Interviewer: What is the target?

Designer: A VapC family toxin from a type II toxin-antitoxin system of a Candidatus Competibacteraceae bacterium.

Interviewer: And the site?

Designer: A mostly helical patch of hydrophobic side chains with charged ones around it, faced by a 65-residue, three-helix minibinder. Every structure and outcome here is computed, not measured.

Interviewer: The target sequence is: MTVLDSSAVLAWLLEEPGHKRVDAVLEKSLISTVNWSEVLQKVHPYQPDLAAFTARFSAIGLHIIPFSIDQAEQAATLYPQTKAAGLSLGDRACLALALTSQSMVLTADRAWRRIDVGVSIGLIQ

The starting binder, our first baseline, is: KTAQEEIQEIIDANRDDPSPHAQMAYAISMLLLGKLVARRLRVEGGPPSPAERAFLAEYARFKAQ

A model of the two together, with the target as the first chain:
Amino acid sequence: MTVLDSSAVLAWLLEEPGHKRVDAVLEKSLISTVNWSEVLQKVHPYQPDLAAFTARFSAIGLHIIPFSIDQAEQAATLYPQTKAAGLSLGDRACLALALTSQSMVLTADRAWRRIDVGVSIGLIQ
Amino acid sequence: KTAQEEIQEIIDANRDDPSPHAQMAYAISMLLLGKLVARRLRVEGGPPSPAERAFLAEYARFKAQ
């Protein structure tokens, strides 16, 4: 399984370099509701019905996973390992989902190359 | 209304509006409908419907830009 962060989904929506790699896995991927909220924030000006937008991604096959208490605890343990690379709470939510689902992460953010937290991390380009 | 029909309405409403906002709404909707049509054809089989054929022709032109 592949976990997507918000940058990967936005690259698909905006056809940014690397978008084809996201397209290849989108129908079988997971995303945390934290990262989904970041996507919705960006698309809201162009897609005012956010519930309909979310339903369309679920219909494509994207699995939108609630951020759980277990994931919150896991994300907290990731803070010392990710702080220096500048990763956000949303980035740690993505990593926590990957750890708890034994999945790799696909991201557009090159800063993720510098972290080693027991998650296989792919860059879309 | 189906998800395909709802997305097609957004496409139709924005296709000819040159504003950057409308063209972003158009592009996002083209990509979403493209994925949904491809999934329907894969899962259910059979030929595209007339509405799906019209959309796919427009989608091909959109991708050629």
């Amino acid at each position: 399984m592949t976990v997507l962060d918000s940058s990967a989904v936005l690259a698909w929506l905006l056809e940014e370099p690397g978008h084809k790699r996201v397209d290849a896995v989108l129908e079988k991927s997971l995303i945390s509701t934290v990262n989904w909220s970041e996507v919705l924030q960006k698309v809201h000006p162009y897609q005012p019905d956010l519930a309909a937008f979310t339903a369309r991604f679920s219909a494509i096959g994207l699995h939108i996973i609630p951020f759980s208490i277990d994931q919150a605890e896991q994300a907290a343990t990731l803070y010392p390992q990710t702080k220096a690379a500048g990763l956000s709470l949303g980035d740690r939510a993505c990593l926590a989902l990957a750890l708890t689902s034994q999945s790799m992460v696909l991201t557009a953010d090159r800063a993720w190359r510098r972290i080693d937290v027991g998650v296989s991390i792919g860059l879309i380009q | 209304k189906t998800a395909q029909e709802e997305i097609q309405e957004i496409i139709d409403a924005n296709r000819d509006d040159p504003s950057p906002h409308a063209q972003m709404a158009y592009a996002i909707s083209m990509l979403l409908l493209g994925k949904l049509v491809a999934r329907r054809l894969r899962v259910e089989g059979g030929p595209p419907s007339p509405a799906e054929r019209a959309f796919l022709a427009e989608y091909a032109r959109f991708k050629a830009q």

Swapped residues are always the binder's, and the partners they touch are the target's. Take Ile7 to Thr in helix 1, with Leu31 to Met and Arg39 to Gln in helix 2. Ile7 rests on Arg56, Leu31 on Trp12, Leu13 and Glu15, and Arg39 pairs with Glu27 beside Ile60. Does binding survive intact?

Designer: Yes, it is predicted to be about the same, so the baseline stays. Thr7 hydrogen-bonds to Arg56, Met31 keeps Trp12 and Glu15, and Gln39 hydrogen-bonds to Glu27. The new contacts may roughly replace the old.

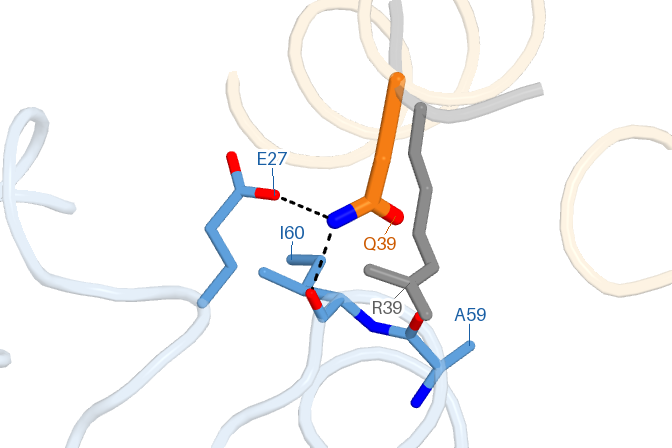
Arg39 to Gln near the target's Glu27, Ala59 and Ile60, with the old side chain gray, the new one orange and target residues blue. Only one of the repeated predictions is pictured each time, with dashes for its possible hydrogen bonds; the description keeps to bonds found in a majority of the models.

Interviewer: Next, Ala25 to Gln, Lys35 to Arg and Lys63 to Ser. Ala25 grazes Tyr46 and Gln47, Lys35 lies on Trp12 and Ile60 and bridges Asp23 and Glu27, and Lys63, in helix 3, pairs with Glu15. True or false: this variant would outperform the baseline.

Designer: False, it is predicted to do far worse, with no reliable placement on the target. Crowding or a lost salt bridge could contribute, but no single swap can be blamed.

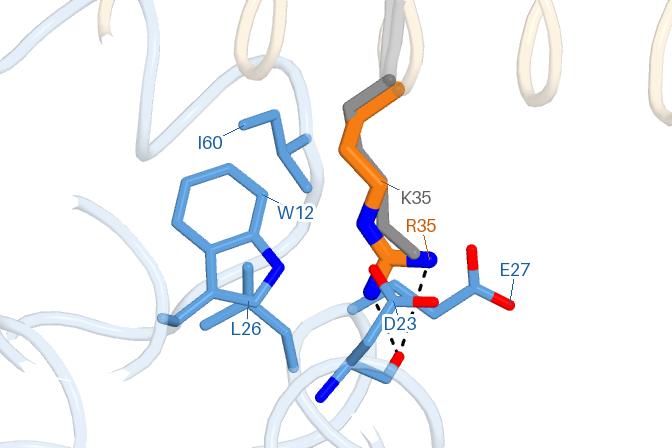
Lys35 to Arg near the target's Trp12, Asp23, Glu27 and Ile60.

Interviewer: Leu32 sits against Trp12, Phe53 and Phe57, and Leu36 against Ala59 and Ile60. With Leu32 to Gln and Leu36 to Ala, should we expect improvement?

Designer: No, expect a decline. The binder shifts, Gln32 touches Phe53 and hydrogen-bonds to Arg56, and Ala36 makes no lasting contact. That hydrogen bond probably cannot repay the lost hydrophobic packing.

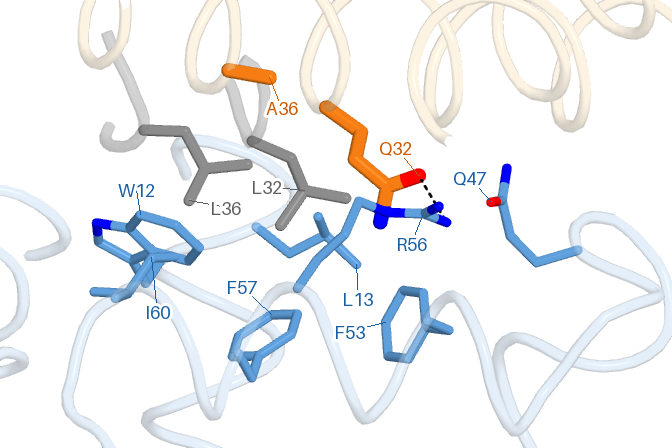
Leu32 to Gln and Leu36 to Ala near the target's Trp12, Phe53, Phe57 and Ile60.

Interviewer: Now Leu32 to Ala, at that aromatic cluster, with Arg42 to Pro, where arginine pairs with Glu27. The effect?

Designer: Negative, and strongly so in the prediction, which finds no dependable pose. Alanine would leave the aromatic rings poorly covered, while proline drops a charge and can distort a helix.

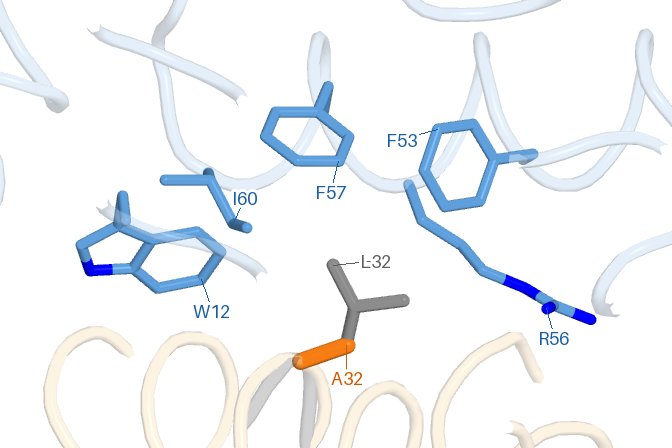
Leu32 to Ala near the target's Trp12, Phe53 and Phe57.

Interviewer: Lys1 lies in a loop, without regular target contact. Would Lys1 to Arg help or hurt?

Designer: Neither, really, by prediction. Arg1 also stays clear of the target and keeps the same charge. We keep the starting baseline.

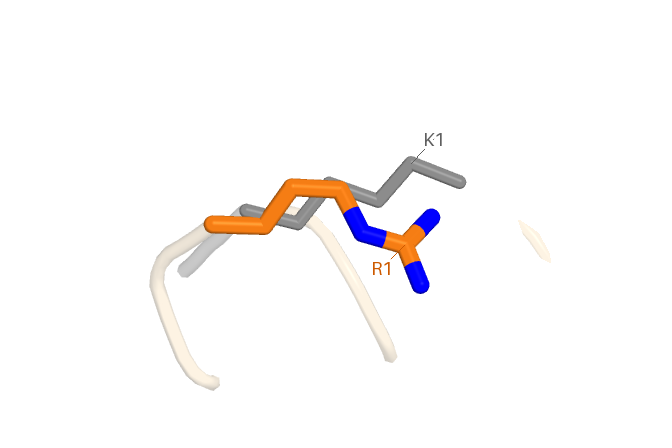
Lys1 to Arg, with no target residue close enough to draw.

Interviewer: Consider Ala27 to Lys and Lys63 to Arg. Ala27, in helix 2, has no stable partner, while Lys63 pairs with Glu15. Does binding survive these?

Designer: Yes, and predicted binding improves greatly, so both enter the baseline. Arg63 keeps the Glu15 salt bridge, and Lys27 has no consistent contact. The pose moves, bringing the binder's Ala25 onto Tyr46 and its Leu32 off Trp12 and Phe57. Extra positive charge near Glu15 may help, though the contacts don't clearly explain the gain.

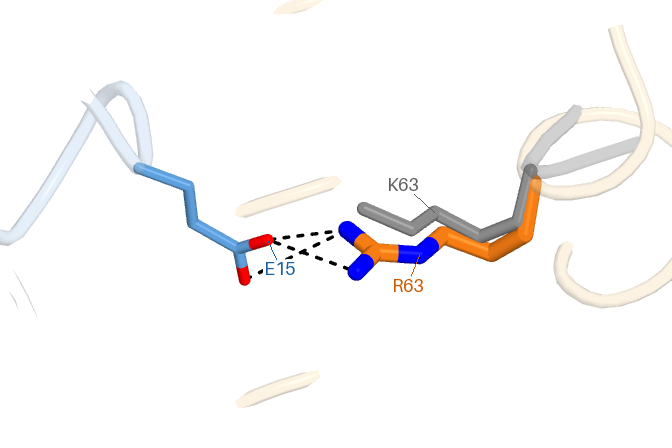
Lys63 to Arg beside the target's Glu15.

Interviewer: In this pose Lys35 lies on Trp12 and Leu13 and pairs with Glu15, which Tyr59 in helix 3 just brushes. True or false: Lys35 to Phe with Tyr59 to Leu would beat the baseline.

Designer: False, it is predicted to underperform. Phe35 contacts Trp12, Glu27 and Ile60, and Leu59 has no regular partner. The ring supplies packing but no salt bridge, which may be the cost.

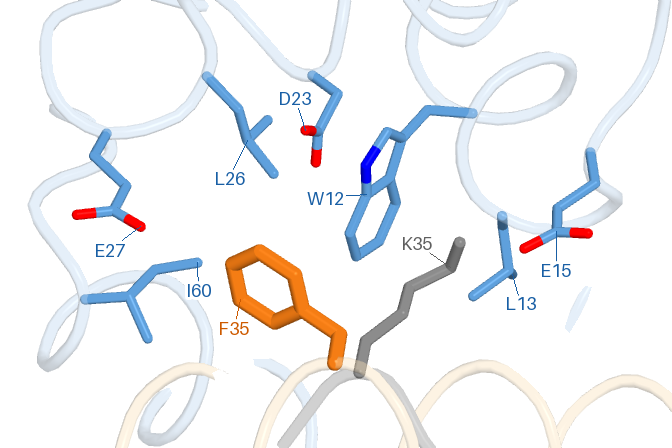
Lys35 to Phe near the target's Trp12, Glu15, Glu27 and Ile60.

Interviewer: Ile10, in helix 1, touches Gln47. Ile28 covers Leu13, Leu14 and Tyr46, and Leu31 meets Leu14 and Glu15. Should we expect improvement from Ile10 to Val, Ile28 to Ala and Leu31 to Ile?

Designer: No, expect a steep decline, with no trustworthy pose. Two side chains shrink and one changes its branching, plausibly loosening the hydrophobic fit.

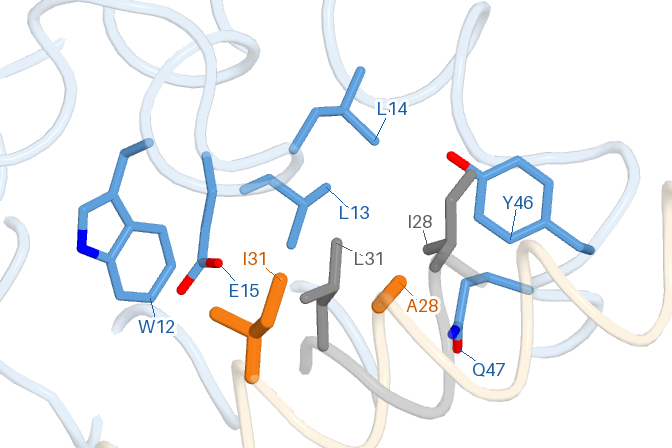
Leu31 to Ile and Ile28 to Ala near the target's Leu13, Leu14 and Tyr46.

Interviewer: What about Ala25 to Phe, Ile28 to Lys and Arg63 to Pro? Ala25 touches Tyr46, Ile28 covers the two leucines and that tyrosine, and Arg63 pairs with Glu15. In a word?

Designer: Negative. The predicted drop is large and the placement uncertain. Added bulk, a charge on a hydrophobic patch and a proline in helix 3 are all suspects.

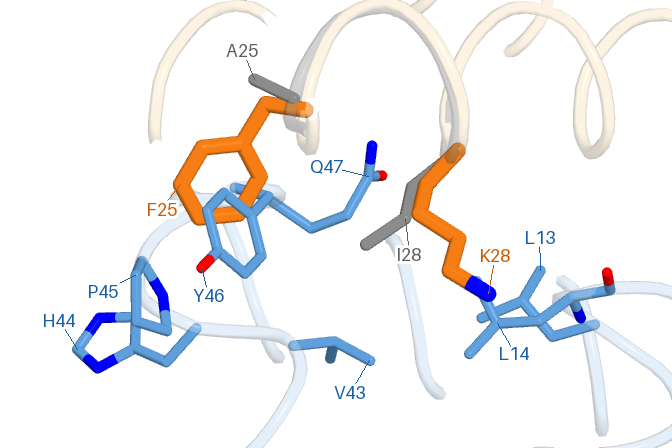
Ile28 to Lys and Ala25 to Phe near the target's Leu13, Leu14 and Tyr46.

Interviewer: Would Ile7 to Val, Leu31 to Tyr and Lys35 to Glu help or hurt? Ile7 rests on Arg56, Leu31 on Leu14 and Glu15, and Lys35 bridges to Glu15.

Designer: Hurt badly, in the model, which cannot settle on a pose. Glu35 would bring negative charge to an acidic area, a likely problem, although the other swaps may contribute.

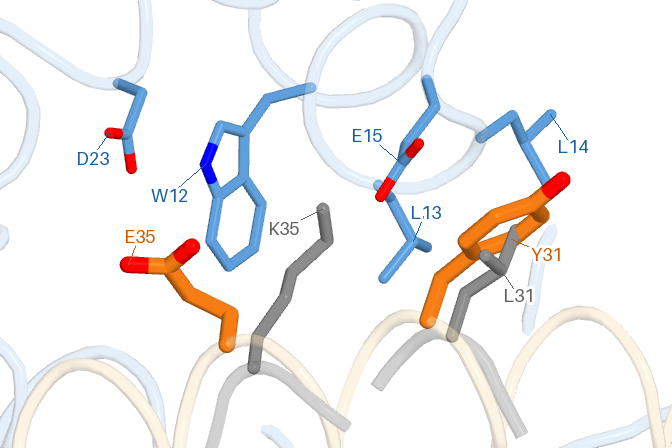
Lys35 to Glu and Leu31 to Tyr near the target's Trp12, Glu15 and Asp23.

Interviewer: Leu32 currently nestles against Leu13 and Phe53. Does binding survive Leu32 to Arg alone?

Designer: No, predicted binding weakens sharply, and no convincing pose emerges. Burying a charge among hydrophobic side chains is costly. Together with the glutamine and alanine variants, this suggests the position needs a sizeable nonpolar residue.

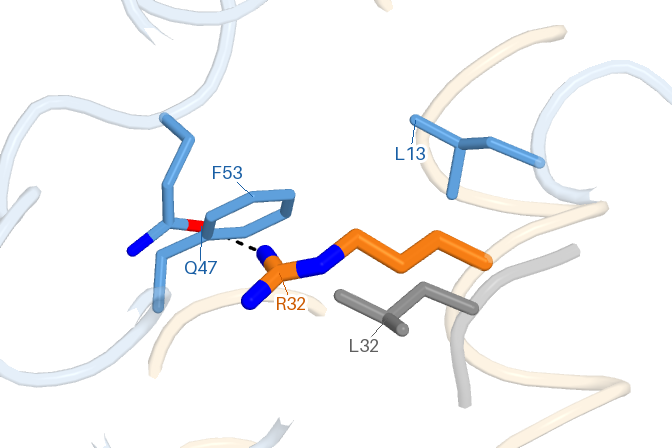
Leu32 to Arg near the target's Leu13, Gln47 and Phe53.

Interviewer: Ala25 sits against Tyr46. True or false: Ala25 to Met would outperform the baseline.

Designer: False, the prediction is worse. Met25 still touches Tyr46, but the binder shifts and its His21 loses packing against Pro45. Space seems limited, consistent with the glutamine and phenylalanine variants.

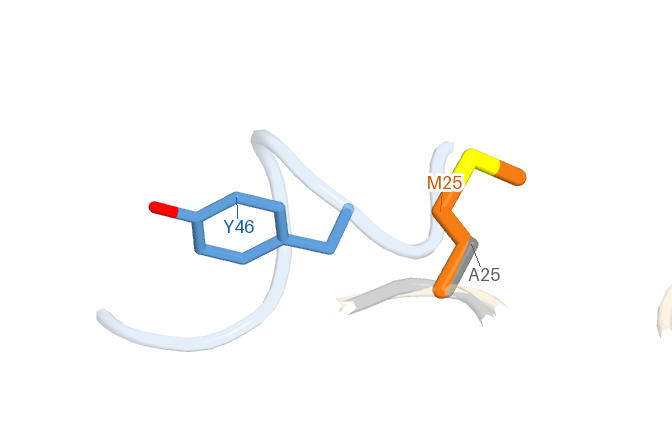
Ala25 to Met beside the target's Tyr46.

Interviewer: The binder's Lys27 has no persistent contact. If we introduce Lys27 to Glu, should we expect improvement?

Designer: No, expect a large decline. The new glutamate finds no partner either, and the pose shifts. Direct contacts explain little, but charge acts at a distance, so repulsion from the target's Glu15 is plausible.

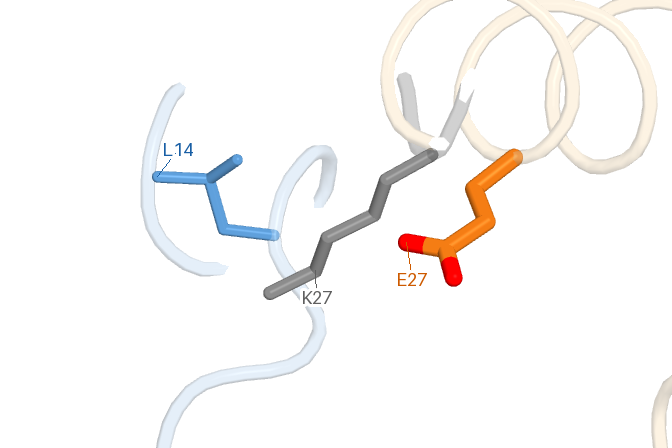
Lys27 to Glu near the target's Leu14.

Interviewer: Take Ile10 to Arg and Leu32 to Lys. Ile10 touches Gln47, and Leu32 meets Leu13 and Phe53. The effect?

Designer: Negative, heavily so by prediction, without a credible pose. Lys32 again puts charge on the hydrophobic patch, and Arg10 might repel the target's Arg56.

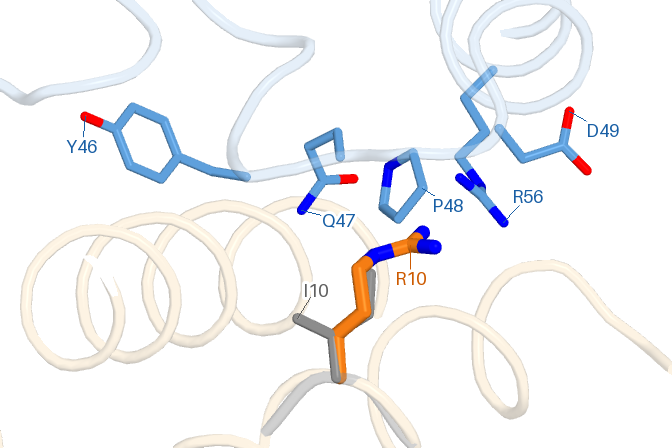
Ile10 to Arg near the target's Gln47, Asp49 and Arg56.

Interviewer: Would Gln4 to Phe, Ile10 to Glu and Gly34 to Ala help or hurt? Ile10 touches Gln47, while Gln4 in helix 1 and Gly34 in helix 2 have no regular partners.

Designer: Help, by prediction, and all three join the baseline. Glu10 forms a salt bridge with Arg56, and the binder's Lys27 now pairs with Glu15. Phe4 and Ala34 stay off the target, though alanine may steady the helix. Charge pairing could explain the gain, but no swap is isolated.

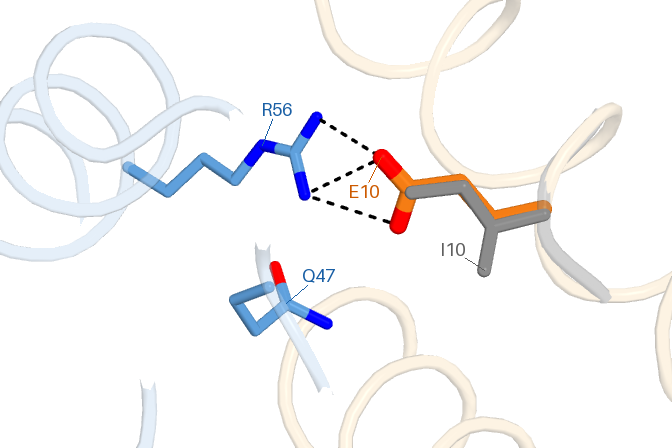
Ile10 to Glu near the target's Gln47 and Arg56.

Interviewer: Lys35 now lies along Trp12, Leu26 and Ile60 and bridges Asp23 and Glu27. Does binding survive Lys35 to Ile?

Designer: No, it is predicted to be much weaker. Ile35 keeps Trp12 and Ile60 but loses both salt bridges. Lysine apparently does two jobs, packing with its carbon chain and pairing with its charged tip.

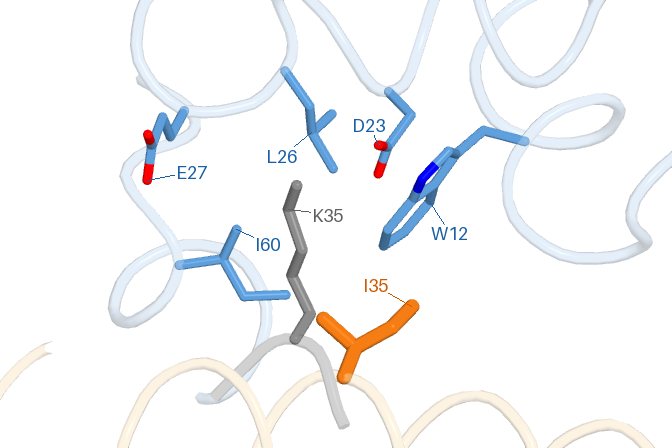
Lys35 to Ile near the target's Trp12, Asp23, Glu27 and Ile60.

Interviewer: Glu10 pairs with Arg56, Lys27 with Glu15, and Arg39 with the target's Glu27. True or false: Glu10 to Asp, Lys27 to Phe and Arg39 to Leu would outperform the baseline.

Designer: False, the two are predicted to roughly tie, so the baseline stays. The shorter Asp10 hardly reaches Arg56, Phe27 lies on Leu14 and Glu15, and Leu39 on Ile60. New packing may offset the lost salt bridges.

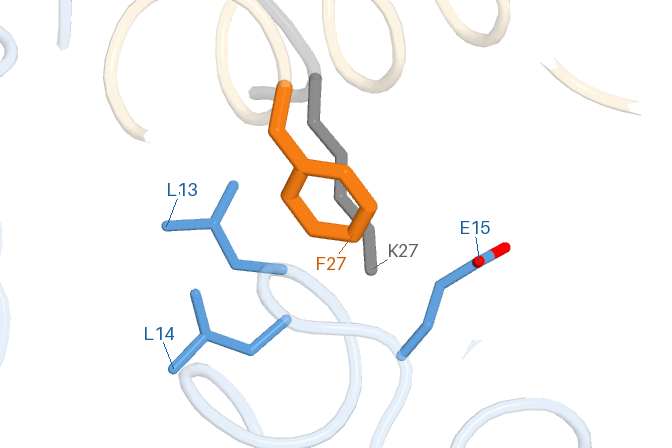
Lys27 to Phe near the target's Leu13, Leu14 and Glu15.

Interviewer: Besides pairing with Glu27, Arg39 touches Ile60 and hydrogen-bonds to the backbone of Ala59. Should we expect improvement from Arg39 to Ile alone?

Designer: Yes, improvement is expected, and this becomes the baseline. Ile39 rests against Glu27 and Ile60. A compact hydrophobic side chain may fit better here, and the salt bridge looks dispensable, as the glutamine and leucine variants also suggest.

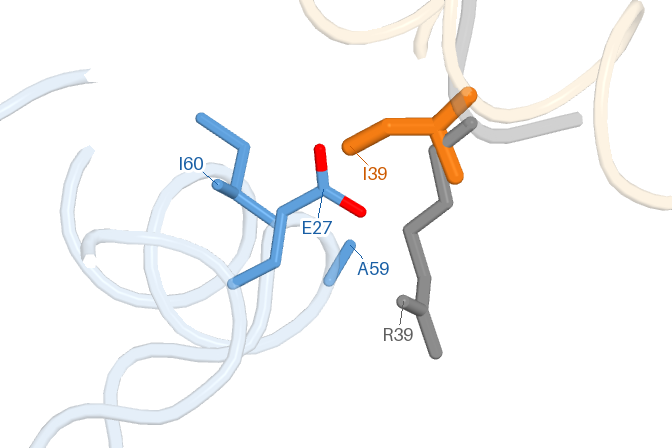
Arg39 to Ile near the target's Glu27, Ala59 and Ile60.

Interviewer: Arg42, in helix 2, pairs with the target's Glu27. What's the effect of Arg42 to Pro by itself?

Designer: Negative, in the prediction. Pro42 holds no contact with the target. The lost salt bridge, a disturbed helix or both could be responsible.

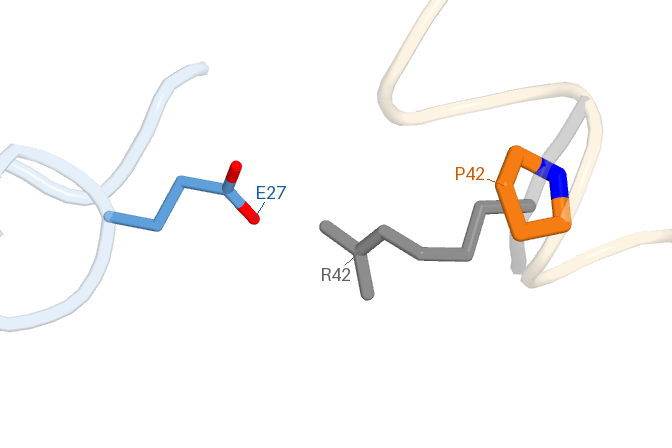
Arg42 to Pro near the target's Glu27.

Interviewer: Which design comes out best overall?

Designer: The baseline carrying Gln4 to Phe, Ile10 to Glu, Ala27 to Lys, Gly34 to Ala, Arg39 to Ile and Lys63 to Arg. It is predicted to bind far better than the start, with a confidently modelled interface.

Its sequence is: KTAFEEIQEEIDANRDDPSPHAQMAYKISMLLLAKLVAIRLRVEGGPPSPAERAFLAEYARFRAQ

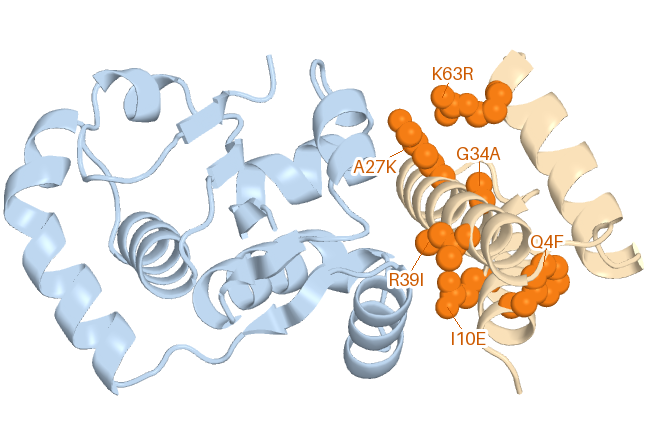
The whole final complex, with the target pale blue, the binder pale orange and side chains that differ from the start as orange spheres.

Interviewer: So what does this target want from a binder?

Designer: The predictions favor a hydrophobic face on helix 2. That means Leu32 against the target's Trp12, Phe53 and Phe57, a small Ala25 beside Tyr46, and Ile39 on Ile60. Ile28 and Leu36 extend this face, though neither is tested alone.

Around it they favor complementary charge, above all Lys35 reaching the target's Asp23 and Glu27. Arg42 also meets Glu27, Lys27 and Arg63 meet Glu15, and Glu6 and Glu10 meet Arg56, although some of these salt bridges appear replaceable.

On the binder, they argue against charged or polar residues at position 32, bulk at 25, an acid at 27, losing the lysine at 35 and proline at 42.